Reading a nanobody interface on superoxide dismutase

A tryptophan, the second of two in a row, stood out on the surface this nanobody was designed to cover. The target was superoxide dismutase from Lactobacillales, and the site combined that helical tryptophan pair with nearby loops, strands and another helix. Every structure here, and every verdict on whether a mutation changed binding, was computed rather than measured.

Target sequence: MSFQVYQIDGFDEPWWFEDDWHEHVVAVQTADSLEEAARIFQGESLKLQGLFPKTRSRVEGMRAFWQPGETDWCEPCANDEQVYHSLVLYENQQALSETRVNELTSILDNINHRSSGKNHLKGEG

Starting nanobody: QLQLVESGGGLVQAGGSMRLSCAASRNVDDLPMGWHRQAPGKQRELVAKIFIDLTDYADSVKGRFTISRDNTKNTVYLQMNSLKVEDTAVYYCAAGDMFANEIYWGQGTQVTVSS

Structure prediction before any mutation:
């Protein structure tokens, strides 16, 4: 059982999913647990936030970073297209299951010392 | 397995409009979906895509084409207005399933724009 934090460079954010994503990996770090992988993901996210002025996430464990106007030649597009630098947290080289995404959310909240945004089961306060 | 079935293609005059439909065999509310096209002798290219509240379009169709979805019918639509001869292609519906590490494709529907 292994987890991976991949950095993927491409012309789309990672949640649009392409089945050849592994051909676009520029870096990988592995971990034996989701908690360890979450700490790696958070650390790499902070590093990339310092390098790029724009960031977005739509799925926990996937985050895109970009500099507007950083383009590259996209051969299948026959055009220069915006480059996205993305981080994804995968289990056994596949996107996380919904259960794992929920676990990851809880882990990241603890790392960030976040209280629940809803506040209702702090004892229903 | 997910099955996708396109419909609505056919012959249309330049300047006209046409609406394509893509019916999915199961719920696809949380999947990225898109329309691609392939003209004779060309590579398949993205036309439009939709994920939850996000949409994006190829530059060549911006302002003319609109992607939308009806989640109660598990169906994605492509409204094509101001059609040009260059829009002639087979149009394919696609869905990405990141959890299964798969992309599912329909069989395609021909759109022919005559001058």
């Amino acid at each position: 059982m292994s987890f991976q934090v991949y950095q993927i460079d491409g012309f789309d954010e990672p949640w649009w999913f392409e089945d050849d994503w592994h051909e676009h990996v520029v870096a990988v770090q592995t971990a034996d647990s989701l908690e360890e992988a979450a700490r790696i993901f958070q650390g790499e996210s902070l590093k990339l936030q310092g390098l790029f002025p724009k960031t977005r996430s739509r799925v926990e464990g996937m985050r895109a970073f970009w500099q507007p106007g950083e383009t590259d030649w996209c051969e299948p597009c026959a055009n220069d297209e915006q480059v996205y630098h993305s981080l994804v947290l995968y289990e056994n080289q596949q996107a996380l299951s919904e259960t794992r995404v929920n676990e990851l959310t809880s882990i990241l909240d603890n790392i960030n010392h976040r209280s629940s945004g809803k506040n209702h089961l702090k004892g229903e306060g | 397995q997910l099955q996708l079935v396109e419909s609505g293609g056919g012959l249309v005059q330049a300047g006209g409009s046409m609406r394509l439909s893509c019916a999915a065999s199961r719920n696809v509310d949380d999947l990225p979906m898109g329309w691609h096209r392939q003209a004779p002798g060309k590579q398949r290219e993205l036309v439009a895509k939709i994920f939850i509240d996000l949409t994006d379009y190829a530059d060549s169709v911006k302002g003319r084409f609109t992607i939308s979805r009806d989640n109660t019918k598990n169906t994605v639509y492509l409204q094509m207005n101001s059609l040009k001869v260059e829009d002639t292609a087979v149009y394919y519906c696609a869905a990405g399933d990141m959890f299964a590490n798969e992309i599912y494709w329909g069989q395609g529907t021909q759109v022919t724009v005559s001058s």

In the starting model, the binder's P32, K49, F51 and L54 gathered around target W16, and K49 also formed a salt bridge with target D12. From the binder's CDR3 loop, M98, F99 and N101 reached target F17, M62 and the stretch from A95 to S97. Each mutant was built on the best design so far and compared with it.

The first mutant, F99T, replaced a CDR3 phenylalanine that rested against target L96 and S97. The computed call was far worse. The binder could no longer be placed reliably, suggesting that a small polar side chain was a poor substitute for the ring.

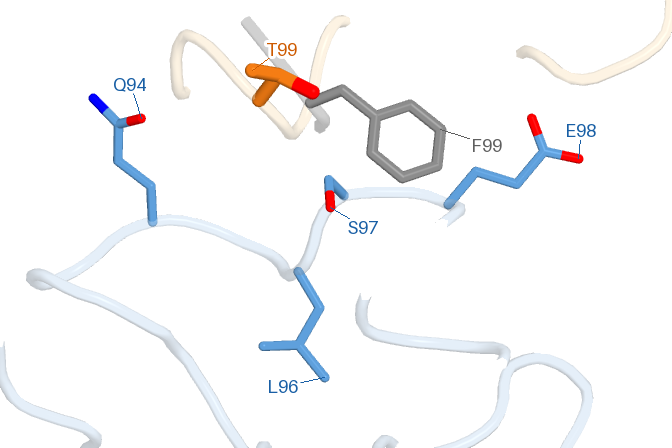
F99T laid onto the earlier pose, with the old side chain in gray, the new one in orange and target Q94, L96, S97 and E98 in blue. In every panel, a dashed line is a polar contact in that particular model; a bond that most other predictions lack is treated as absent in the text.

F99N put an amide in place of the same ring beside target L96 and S97. In its presence, predicted binding appeared greatly diminished. Again no dependable arrangement emerged, perhaps because asparagine also lacks a broad nonpolar face.

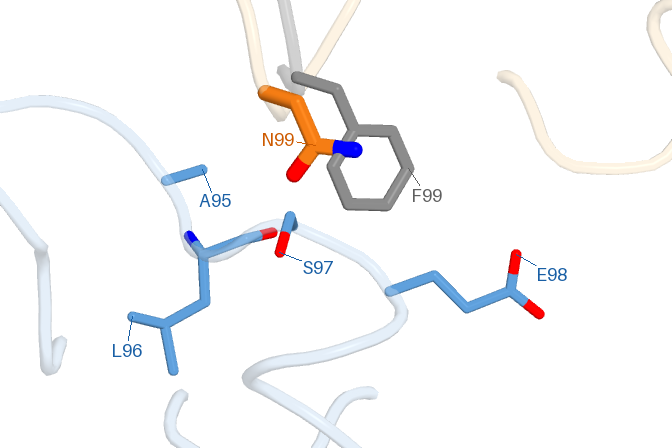
F99N laid onto the earlier pose, beside target A95, L96, S97 and E98.

I52L altered a CDR2 residue that had no consistent contact with the target. The change was predicted to help binding and was carried forward. The leucine only grazed target R58, while binder F99 lost its contact with target S97, so the contacts did little to explain the gain.

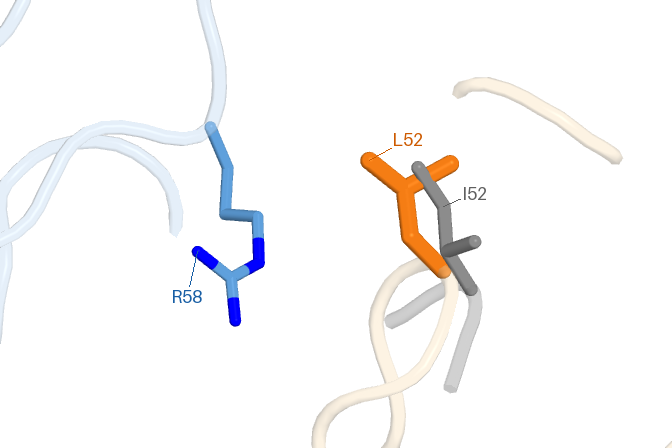
I52L near target R58.

Next door, D53N removed the charge from an aspartate that formed a salt bridge with target R58. Against the best design so far, it was predicted to leave a poorer binder. The asparagine found no lasting partner, and binder L54 lost target W15, although F99 regained target S97. Since the two side chains are similar in size, the missing charge was the likely cause.

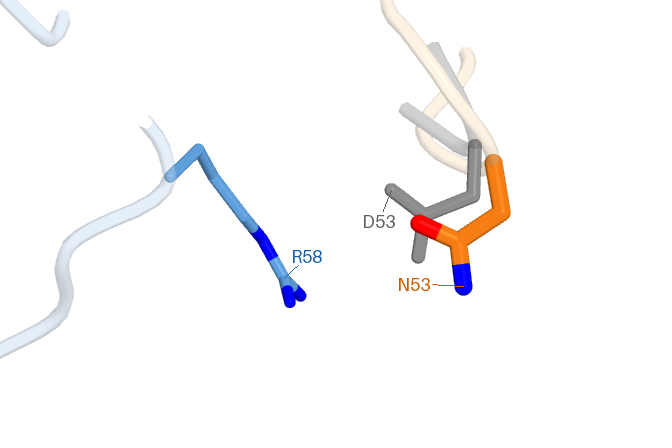
D53N near target R58.

F51L changed a CDR2 ring that lay against target W15, W16 and V59. The prediction came out worse. Leucine kept both tryptophans but lost V59. Binder D53 also lost its bridge to target R58 and L54 its contact with target W15, while F99 regained target S97. The phenylalanine's shape may have helped seat the whole loop.

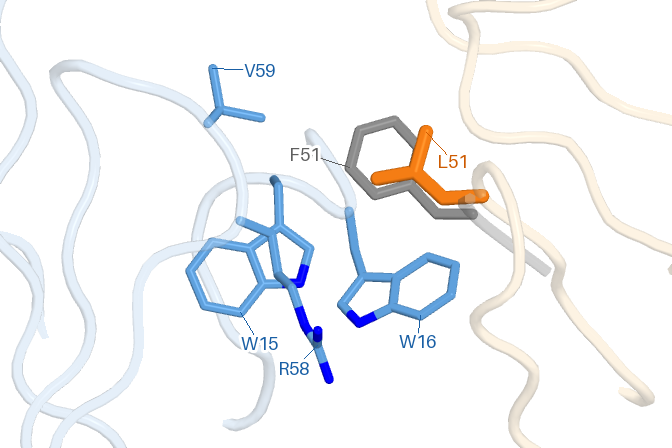
F51L among target W15, W16, R58 and V59.

D53E lengthened the binder's acidic partner for target R58 by one carbon. With it, modelled binding appeared diminished. The salt bridge survived, so the contacts did not explain the loss. Charge alone was apparently not enough, and the shorter, less flexible aspartate may have presented it better.

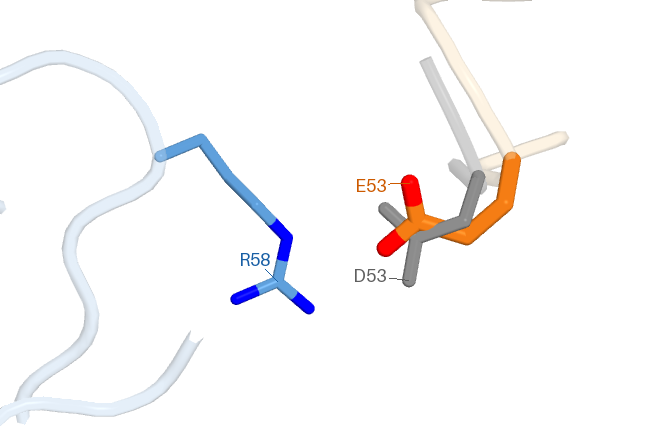
D53E near target R58.

F99S returned to the CDR3 phenylalanine, which now touched target A95 and L96. The change was predicted to hurt binding badly. The model gave no trustworthy placement, as with threonine and asparagine, which pointed to a need for bulk or nonpolar surface here.

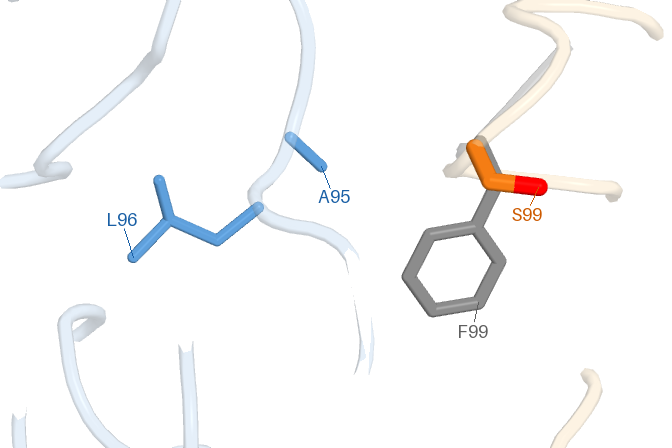
F99S laid onto the earlier pose, beside target A95 and L96.

F51S put serine where the binder's ring met target W15, W16 and V59. It was predicted to leave a much poorer binder than the best design so far. The binding arrangement became uncertain. Leucine had at least offered the tryptophans a hydrophobic surface, and serine probably cost more because it offered almost none.

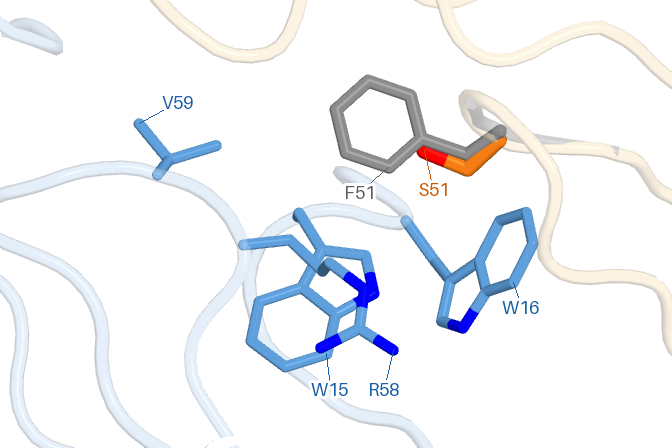
F51S laid onto the earlier pose, among target W15, W16, R58 and V59.

D30N neutralized a CDR1 aspartate with no stable partner on the target. The computed call was better, and the mutation was kept alongside I52L. The asparagine made a hydrogen bond to target E98, and binder L54 gained contact with target R56. An amide can donate a hydrogen bond to a glutamate that an aspartate would repel, which plausibly accounted for the gain.

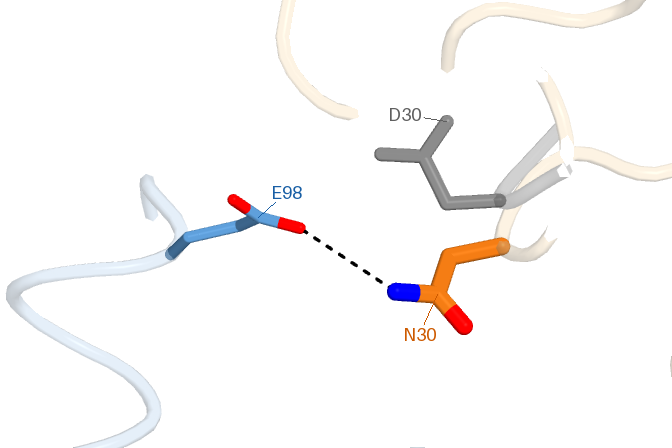
D30N near target E98.

F51Y added a hydroxyl to the binder ring that by then touched target W15, W16, R58 and V59. In its presence, predicted binding appeared weaker. Tyrosine held only the tryptophans, and binder L54 lost target R56, though framework residue D59 gained a hydrogen bond to target N79. The spot seemed to suit phenylalanine's particular size and nonpolar tip.

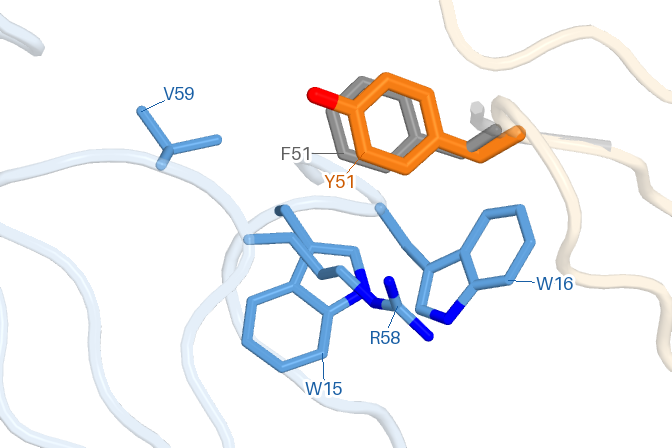
F51Y among target W15, W16, R58 and V59.

P32M swapped a CDR1 proline that leaned on target W16 for a long, flexible side chain. The change was predicted to hurt binding severely. No reliable complex emerged. Methionine may have crowded the tryptophan, or the loop may have needed proline's rigid backbone.

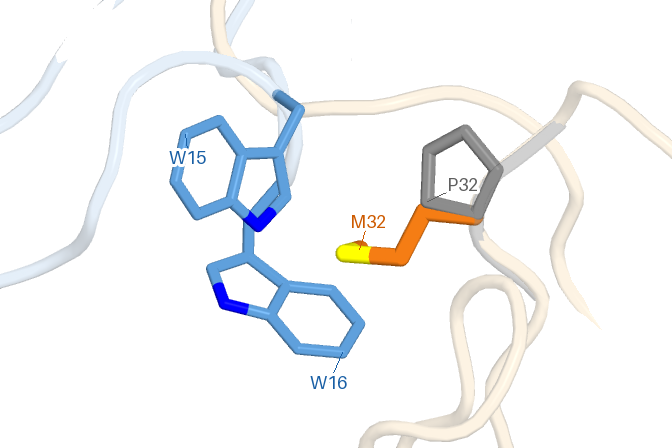
P32M laid onto the earlier pose, beside target W15 and W16.

L54T altered the CDR2 leucine spanning target W15, W16, R56 and R58. Compared with the best design so far, it was expected to make a far poorer binder. Threonine formed a hydrogen bond to R58 but gave up the packing. That polar link was probably a bad trade for covering tryptophan rings and the carbon stems of arginines.

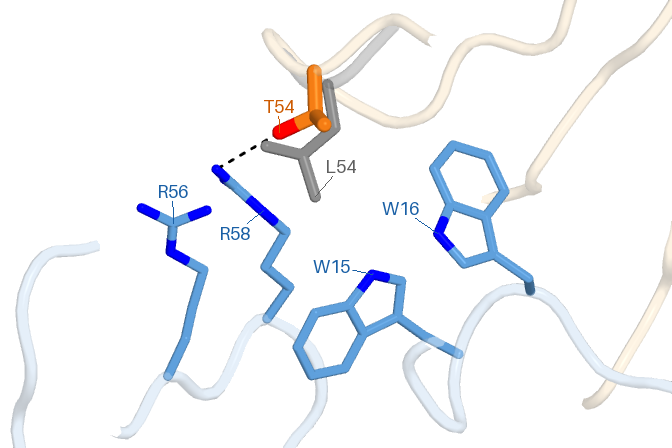
L54T among target W15, W16, R56 and R58.

I103H replaced a CDR3 isoleucine that sat against target F17 and D19. The computed call was far better, and the mutation joined I52L and D30N. Histidine kept both contacts and added hydrogen bonds to D19 and the backbone of F17. Elsewhere, binder K49 gained a salt bridge with target E18, and binder D59 bonded to target N79 while coming close to the like-charged target E81. Histidine likely suited this partly aromatic, partly acidic loop because it could pack and hydrogen bond at once.

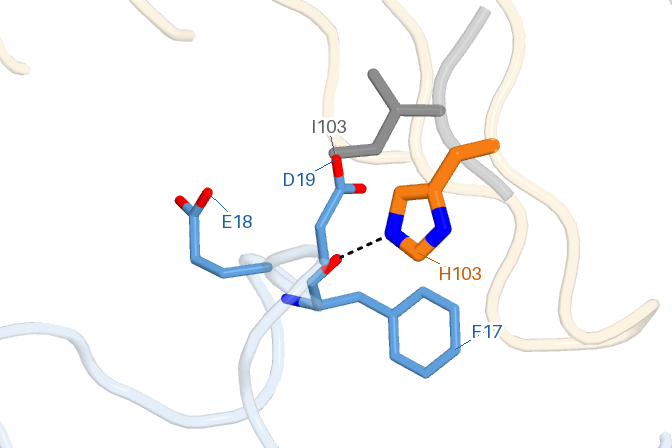
I103H beside target F17, E18 and D19.

P32A trimmed the binder's proline next to target W16. With alanine there, modelled binding appeared diminished. The W16 contact remained, so no lost partner explained the result. Since both a smaller and a larger replacement had fared worse, proline's hold on the loop's shape was a reasonable explanation.

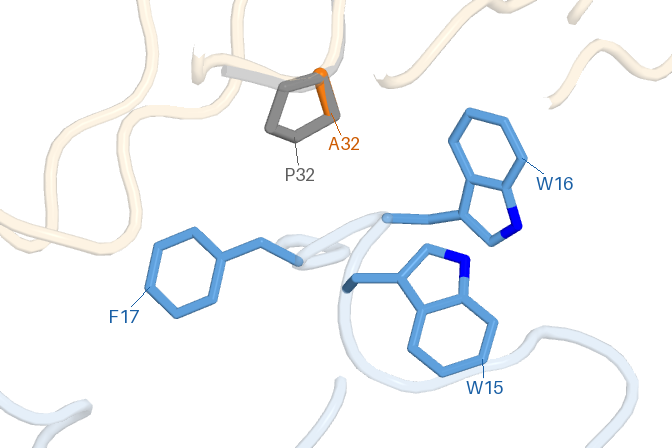
P32A beside target W15, W16 and F17.

M98V shortened a CDR3 methionine nestled among target W15, F17, V59 and M62. The change was predicted to hurt binding greatly. The model could not settle on a placement. Valine, short and branched near the backbone, probably could not reach across this hydrophobic patch.

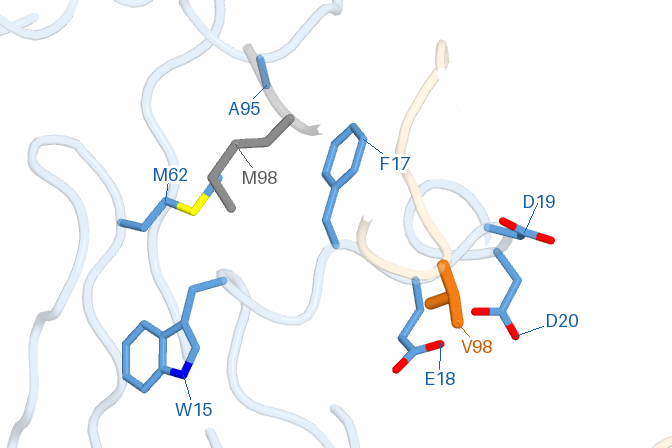
M98V laid onto the earlier pose, with target residues including W15, F17, M62 and A95.

D53M exchanged the binder's salt bridge partner for target R58 for a nonpolar side chain. Against the best design so far, it was predicted to leave a much poorer binder. No convincing complex remained. Methionine lacks both the charge and the compactness of aspartate, which may be why it cost more than asparagine or glutamate had in an earlier design.

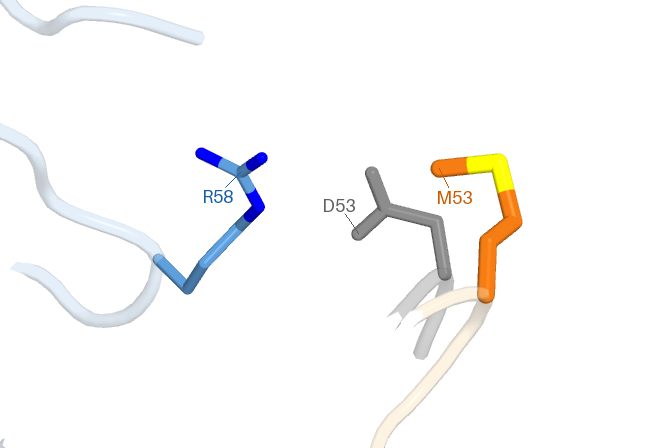
D53M laid onto the earlier pose, near target R58.

The best design overall was D30N/I52L/I103H. Its interface was modelled with confidence, and its predicted binding was far better than that of the start.

Final nanobody: QLQLVESGGGLVQAGGSMRLSCAASRNVDNLPMGWHRQAPGKQRELVAKIFLDLTDYADSVKGRFTISRDNTKNTVYLQMNSLKVEDTAVYYCAAGDMFANEHYWGQGTQVTVSS

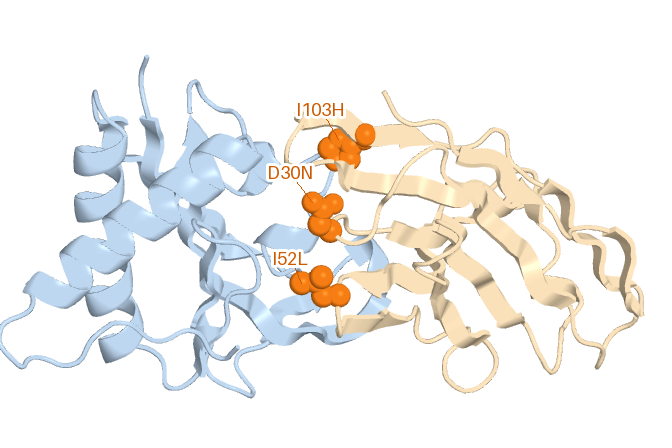
The final complex, with the target in pale blue, the binder in pale orange and the D30N/I52L/I103H side chains as orange spheres.

The predictions favored a binder that covered the target's W15, W16 and F17 with well-fitted nonpolar side chains: proline at 32, phenylalanine at 51, leucine at 54 and methionine at 98. They also favored phenylalanine at 99, which ended up against target E98 and V101, and leucine over isoleucine at 52, beside target R58.

Around that core, they favored matched polar partners. Binder K49 paired with target D12 and E18, a short aspartate at 53 with target R58, and histidine at 103 with target F17 and D19. Asparagine was preferred to aspartate at 30, although its bond to target E98 was not among the final model's contacts. The changes to avoid, by these predictions, were small polar residues at binder positions 51, 54 or 99, valine at 98 and loss of the proline at 32. Even close relatives of the binder's F51 and D53 lowered predicted binding.